Changes to a minibinder for a bacterial DjlA domain protein

The target is a bacterial co-chaperone DjlA N-terminal domain-containing protein.

Target sequence: MIDAITRYFRARLDTAAAEGDAHLQRRLHLATAALLIEVARADDTVSDDELISLERGLSESFDLSVADIEELLTLAQDEATRATSYFQFTSLIKDHFSLDMKAKVIELLWQVAFADGRIDKYEEHFVRKIADLLYVPHHDFIAAKHRAQRGVRGR

Starting binder sequence: SLDTPRLFMAIYRRLRAEGDSRDQAARLAALVLAFFVEVAYLNGLISEEERDRSIATILEEKRRNQ

Co-folded model of the target and the binder:
């Protein structure tokens, strides 16, 4: 279950990283690993063996050192006991999103990026990398950007 | 229900530990978490009300930590 989440995001992130900034790739891998560890620790159905497999998978899939993994686990432990439903995230990976669902994801990400009235290049790079991971055609990516920008201003 | 502030801070703290500025860490943490929240909503794991509340919380955490 946790391995499926790791493989899904690794496959998507590696495709995007082959085209882009190695620094951005590392930041995306670390952010995704941190979230997956939080999800795994909050899931009462995740066994100790599954956690070991996640740690191994993160080390192999994201080129993270043992020290990186230990630091992520330490940061996650302080907050994990109150998270209640994160094992449900594994079902999110098993399904392919329709193009309509993918476009809604991209539009929301643009809305979050535009929320303070400006966008920086790291935000543009992230949204583009997610669109590439989801196989969103360029036209739909640009259309989602324009819809989000108009929604923020035209409310 | 999602504990959105804790998830945001887990991502944010890791990025800060790698040397990212407050602004960079807050912006990326918000986008990563918004991505997971929207995916959870579109798969029916959370309600529209919980999705909207979570996104509002994400934007507040982004602003607070920039």
């Amino acid at each position: 279950m946790i391995d499926a989440i790791t493989r899904y995001f690794r496959a998507r992130l590696d495709t995007a990283a082959a085209e882009g900034d190695a620094h951005l790739q590392r930041r995306l891998h670390l952010a995704t690993a941190a979230l997956l560890i939080e999800v795994a620790r909050a899931d009462d159905t995740v066994s100790d063996d599954e956690l070991i497999s996640l740690e191994r998978g993160l080390s192999e899939s994201f080129d993270l050192s043992v020290a990186d993994i230990e630091e992520l686990l330490t940061l996650a432990q302080d907050e994990a006991t109150r998270a209640t439903s994160y094992f449900q995230f594994t079902s999110l990976i098993k399904d392919h999103f329709s193009l309509d669902m993918k476009a809604k994801v991209i539009e929301l990400l643009w809305q979050v990026a535009f929320a303070d009235g400006r966008i920086d290049k790291y935000e543009e790079h992230f949204v583009r990398k997610i669109a590439d991971l989801l196989y969103v055609p360029h036209h739909d990516f640009i259309a989602a950007k324009h819809r989000a920008q108009r929604g923020v201003r035209g409310r | 229900s999602l504990d959105t502030p804790r998830l945001f801070m887990a991502i944010y703290r890791r990025l800060r530990a790698e040397g990212d500025s407050r602004d960079q860490a807050a912006r990326l943490a918000a986008l990563v978490l918004a991505f997971f929240v929207e995916v959870a909503y579109l798969n029916g794991l959370i309600s529209e009300e919980e999705r909207d509340r979570s996104i509002a919380t994400i934007l507040e955490e982004k602003r607070r930590n920039q």

All structures and binding outcomes here come from a computational model that judges predicted interfaces; none is measured.

Does L7→D, in the binder's first helix, tend to improve or spoil binding? It improves predicted binding, and this design replaces the start as the reference, the best so far on which each new design is built. Leucine packs against target L35 and E38, whereas aspartate only grazes target S61 in a different pose. That faint contact does not explain the gain.

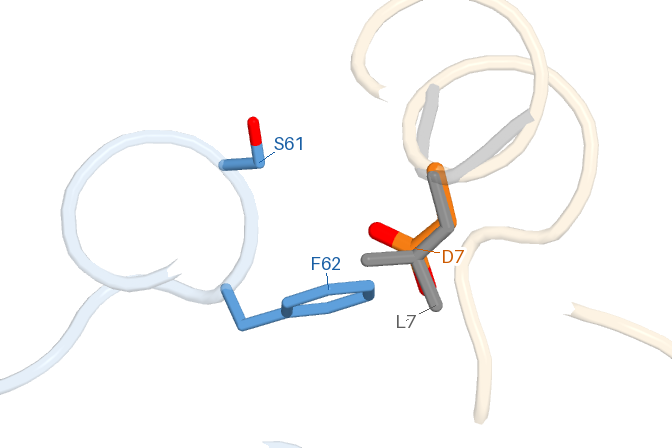
L7→D near target S61 and F62, with the old side chain gray, the new one orange and target residues blue. Dashes in these pictures mark polar contacts in a single prediction; the text goes by what most predictions agree on, which may be fewer bonds.

Is R27→N/V32→F, in the binder's second helix, likely to strengthen binding? No, predicted binding is far weaker. In the reference, R27 forms salt bridges with target D116 and E123, and V32 rests on target L36 and F126. The new design has no reliable placement, and lost charge, added bulk or both could be responsible.

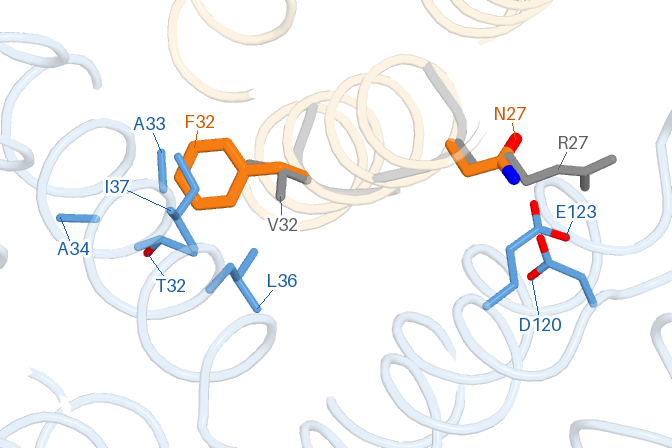
R27→N/V32→F on the reference pose, near target L36, D120 and E123.

How does A34→I, in the second helix, alter the way the binder recognises the target? Predicted recognition worsens greatly. Alanine sits against target V112, and with isoleucine the model finds no convincing fit. The space probably cannot hold a large branched side chain.

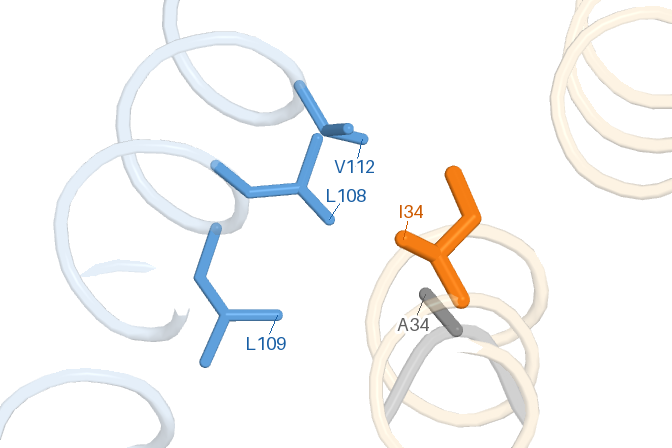
A34→I beside target L108, L109 and V112.

Does the binder change R27→Y help or harm binding? It badly harms predicted binding. Tyrosine cannot replace arginine's salt bridges to target D116 and E123, and the pose becomes uncertain. This suggests that the acidic patch needs a positive partner.

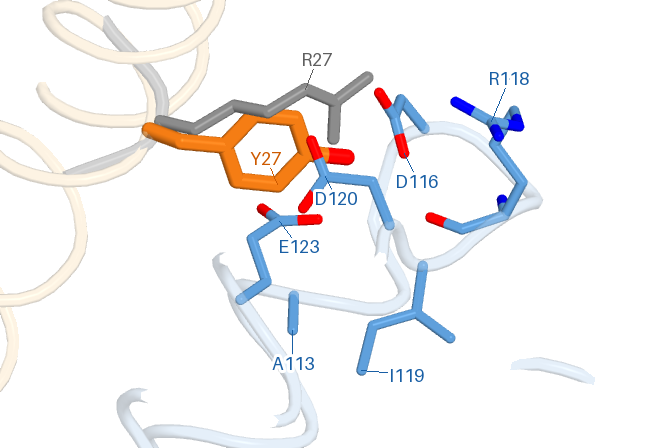
R27→Y on the reference pose, near target D116, D120 and E123.

Is L31→E, in the binder's second helix, likely to tighten binding? No, it is predicted to weaken it severely. Leucine nestles among target L109, V112, E123 and F126, while the glutamate design finds no dependable position. Burying a negative charge in this largely nonpolar pocket, beside another glutamate, is probably costly.

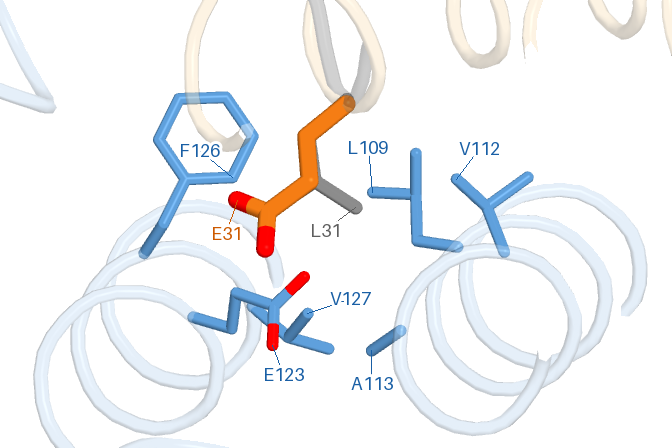
L31→E on the reference pose, among target L109, V112, E123 and F126.

What does V39→I/N43→S, late in the binder's second helix, do to recognition? Predicted recognition improves, and both changes enter the reference. Isoleucine lies against target F97 just as valine does. Serine keeps asparagine's light touch on F97 and also brushes target L28. These small differences do not show which change helps.

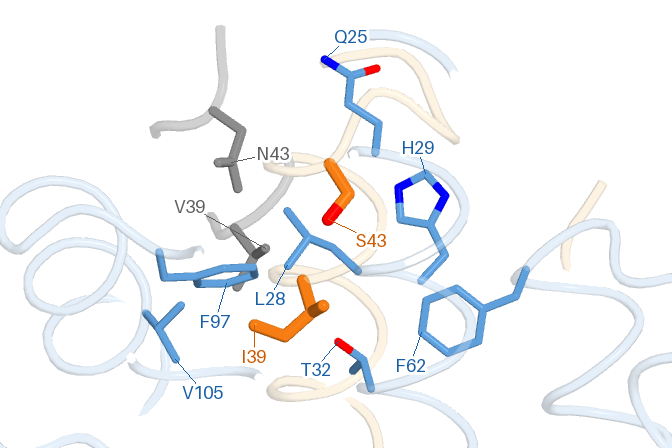
V39→I/N43→S near target L28, T32 and F97.

Does D7→L/R14→F, in the binder's first helix, tend to improve or spoil binding? It badly spoils predicted binding. The old residues only skim target S61 and L54. Leucine now meets target H29 and F62, and phenylalanine meets target A40 and L54, while binder I11 and R27 gain packing on target L36 and D120, respectively. The added contacts do not explain the loss. Undoing L7→D may contribute, but this design cannot separate the two changes.

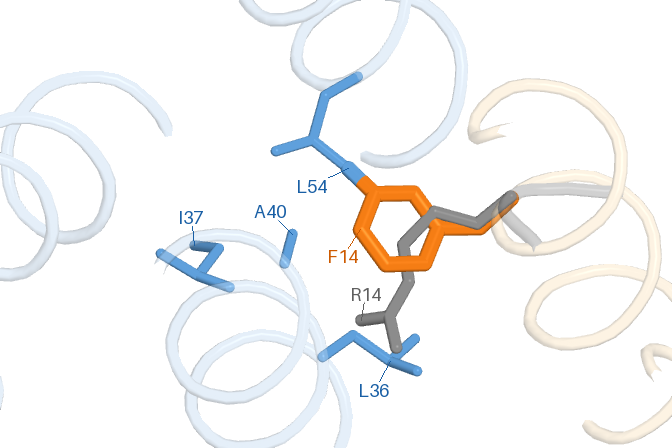
R14→F near target A40 and L54, with the old binder laid onto the new pose.

Is the binder likely to hold more strongly with I39→Y/S43→Y? No, its predicted hold is much weaker. In the reference, isoleucine leans on target F97 and serine grazes target L28 and F97. With two tyrosines no trustworthy pose emerges, perhaps because one or both rings crowd this area.

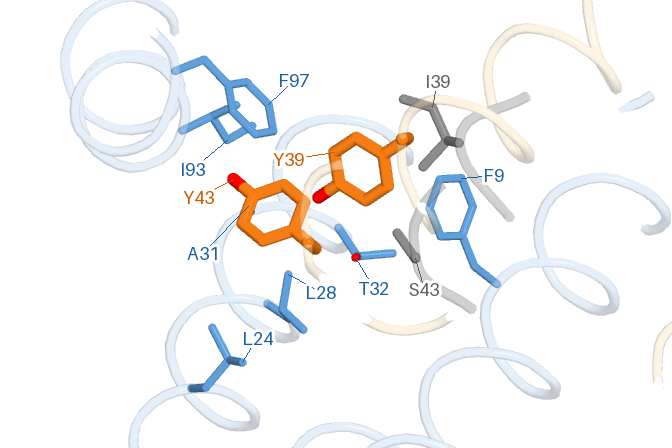
I39→Y/S43→Y near target L28, I93 and F97.

How does A34→V alter the binder's recognition of the target? Predicted recognition worsens. Valine keeps alanine's contact with target V112 and adds L108, but the pose shifts and binder E38 loses target V105. The penalty is milder than with isoleucine, which fits a tight space best suited to a small residue.

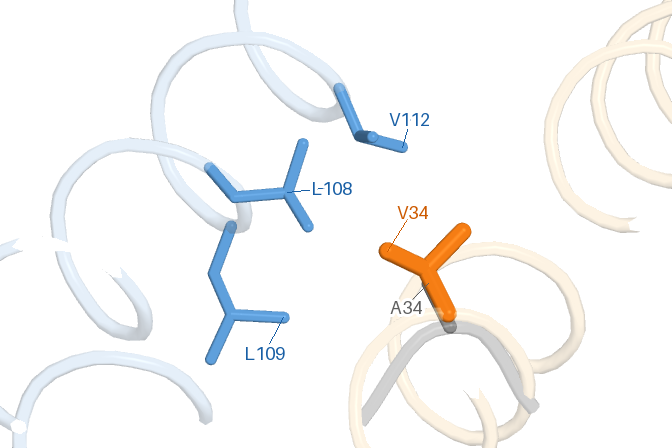
A34→V near target L108 and V112, with the old binder laid onto the new pose.

Does R14→K/E18→D, in the binder's first helix, improve or spoil binding? It seems to do neither in the prediction, so the reference stays. In a shifted pose, lysine rests on target S53 and L54, where arginine only brushes L54. Aspartate meets target E50, whereas glutamate sits near the like charge of target D43. The rearrangement brings no clear benefit.

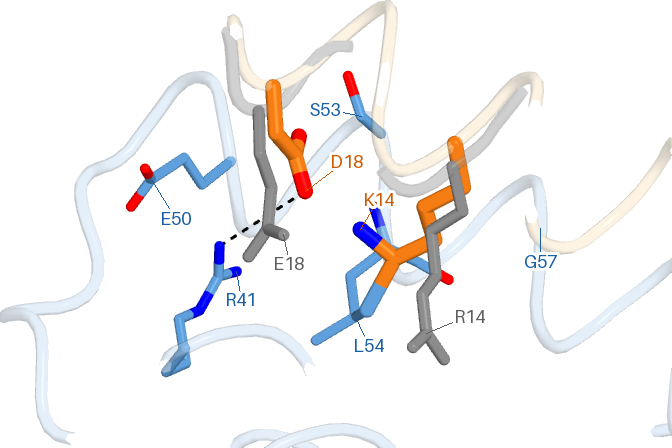
R14→K/E18→D near target E50, S53 and L54, with the old binder laid onto the new pose.

Is Q24→R/F36→A, in the binder's second helix, likely to strengthen binding? No, it is predicted to be about neutral and is not kept. Arginine lies against target Y122 as glutamine does. Alanine contacts target Y8 and F9 in place of phenylalanine's partner, target L36. The ring may be dispensable here, unless the two changes offset each other.

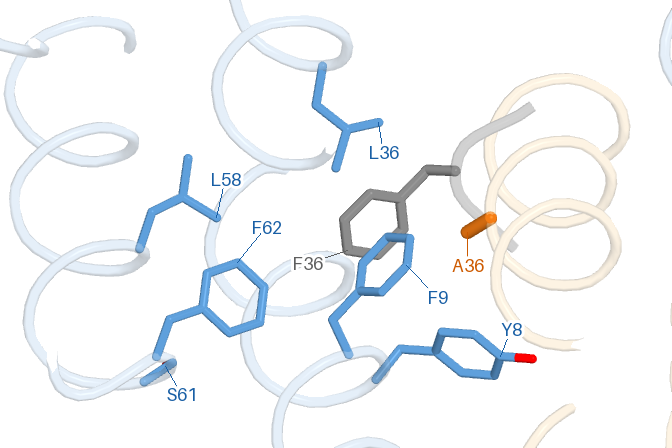
F36→A near target Y8, F9 and L36.

How does R27→V/A34→T in the binder affect recognition? Predicted recognition is far worse. Arginine bridges to target D116, D120 and E123, and alanine fits against target V112, but the new design cannot be placed reliably. Losing the charge and adding a branch both echo earlier losses, so either could contribute.

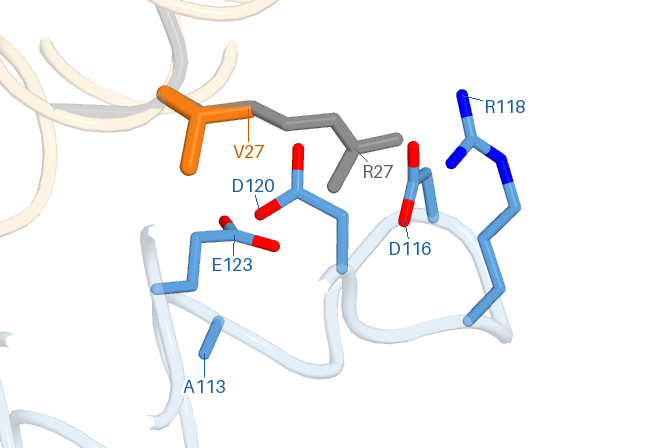
R27→V on the reference pose, near target D116, D120 and E123.

Does the binder change R14→V tend to help or hinder binding? The model suggests neither, and the reference stands. Arginine only grazes target L54, and valine has no consistent partner in the shifted pose, so there seems to be little to lose.

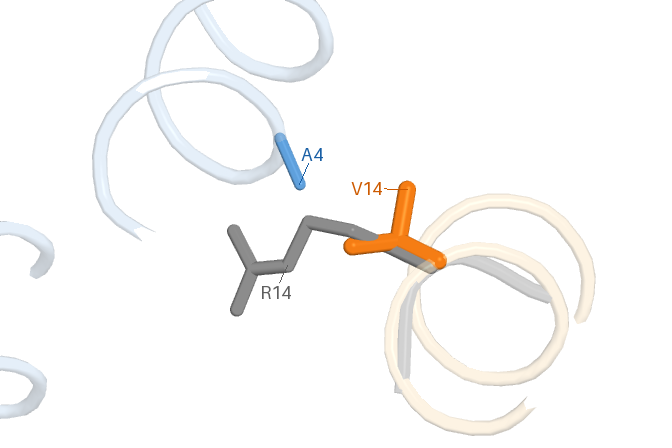
R14→V with target A4, the old binder laid onto the new pose.

Is V32→E/I39→V, in the binder's second helix, likely to strengthen binding? Yes, predicted binding is stronger, and this design becomes the reference. Glutamate keeps valine's contact with target F126. At position 39, the restored valine reaches target F89 and I93 as well as F97. The pose shifts, bringing binder D7 onto target V39 and binder A10 onto target D43, although binder R14 nears the like charge of target R82 and binder F35 leaves target L35. Better overall seating may explain the gain, but neither change can be credited alone.

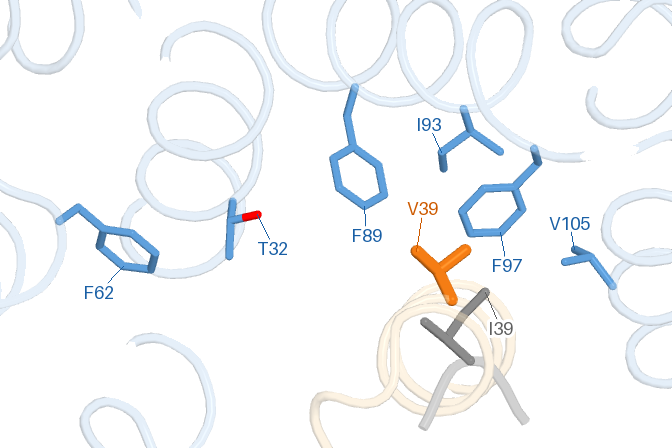
I39→V near target F89, I93 and F97.

How does L45→M, in the loop after the binder's second helix, alter recognition? Predicted recognition is essentially unchanged, and leucine stays. Methionine trades target Y8, F9 and T32 for L28 and H29. Binder D7 and F36 lose target V39, and binder A10 loses target D43. The interface appears to tolerate either arrangement.

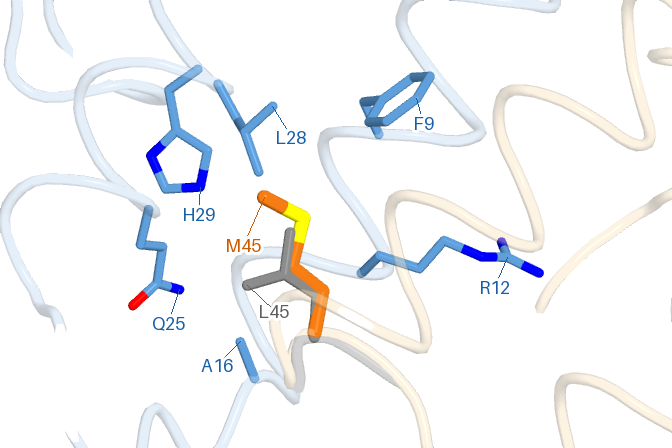
L45→M near target F9, L28 and H29, with the old binder laid onto the new pose.

Does L31→K in the binder improve or spoil binding? It severely spoils predicted binding. Leucine fills a pocket of target L109, V112, A113, E123, F126 and V127, and lysine leaves the model without a credible pose. Both charges fare badly here, which points to a need for a nonpolar side chain.

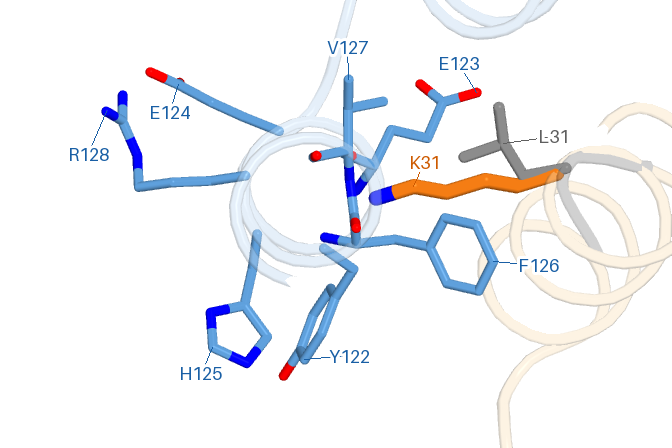
L31→K on the reference pose, near target E123, F126 and V127.

Is S43→A/I55→R, in the binder's second and third helices, likely to strengthen binding? No, predicted binding is much weaker. Alanine rests on target L28, whereas serine skims target F97. Arginine keeps isoleucine's contact with target L108 and adds a hydrogen bond to target Q111, but binder D7 loses target V39 and binder F35 loses target Y86. Those losses may outweigh the new bond, though neither change is tested alone.

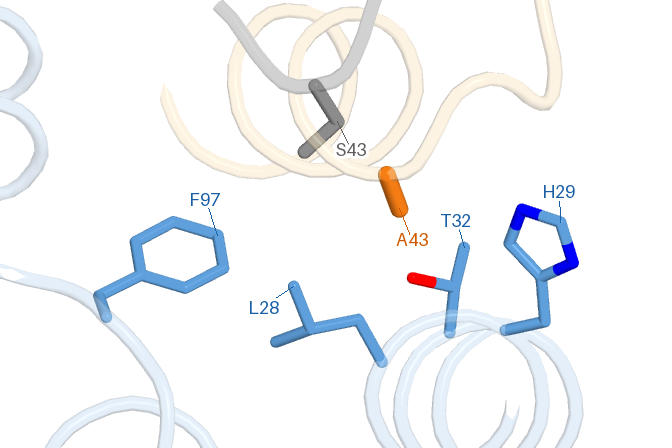
S43→A near target L28, H29, T32 and F97.

The best design overall carries L7→D/V32→E/N43→S. It is predicted to bind far better than the start, and its interface is modelled with confidence.

Final binder sequence: SLDTPRDFMAIYRRLRAEGDSRDQAARLAALELAFFVEVAYLSGLISEEERDRSIATILEEKRRNQ

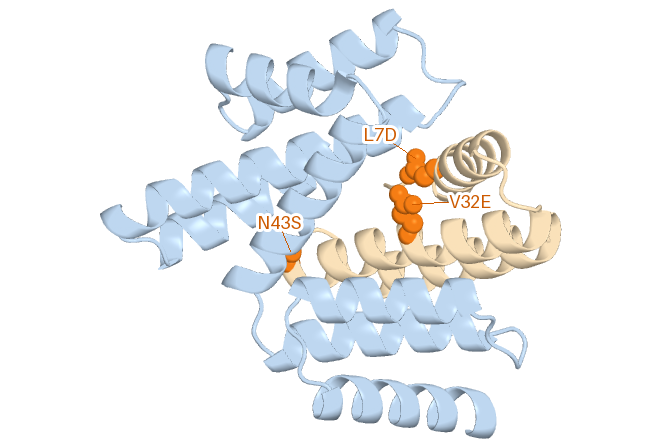
The final complex, with the target pale blue, the binder pale orange and side chains that differ from the start as orange spheres.

The predictions favor an interface carried by the binder's second helix. The clearest preferences are arginine at 27 for target D116, D120 and E123, nonpolar leucine at 31 for the pocket around target L109 and F126, and a small alanine at 34 against target V112. In the final model, binder F35, F36, V39 and L42 extend the nonpolar face across target Y86, F89, I93 and F97, while binder I55 and L59 cover target L108 and V112, though their separate contributions are untested.

The predictions also favor aspartate over leucine at binder position 7, while S43 and E32 are supported only as members of paired changes. Binder positions 14 and 45 allow some variety. The changes to avoid are removing the positive charge at 27, putting either charge at 31, enlarging 34, and placing bulky rings at both 39 and 43. Extra contacts alone are no sign of better predicted binding.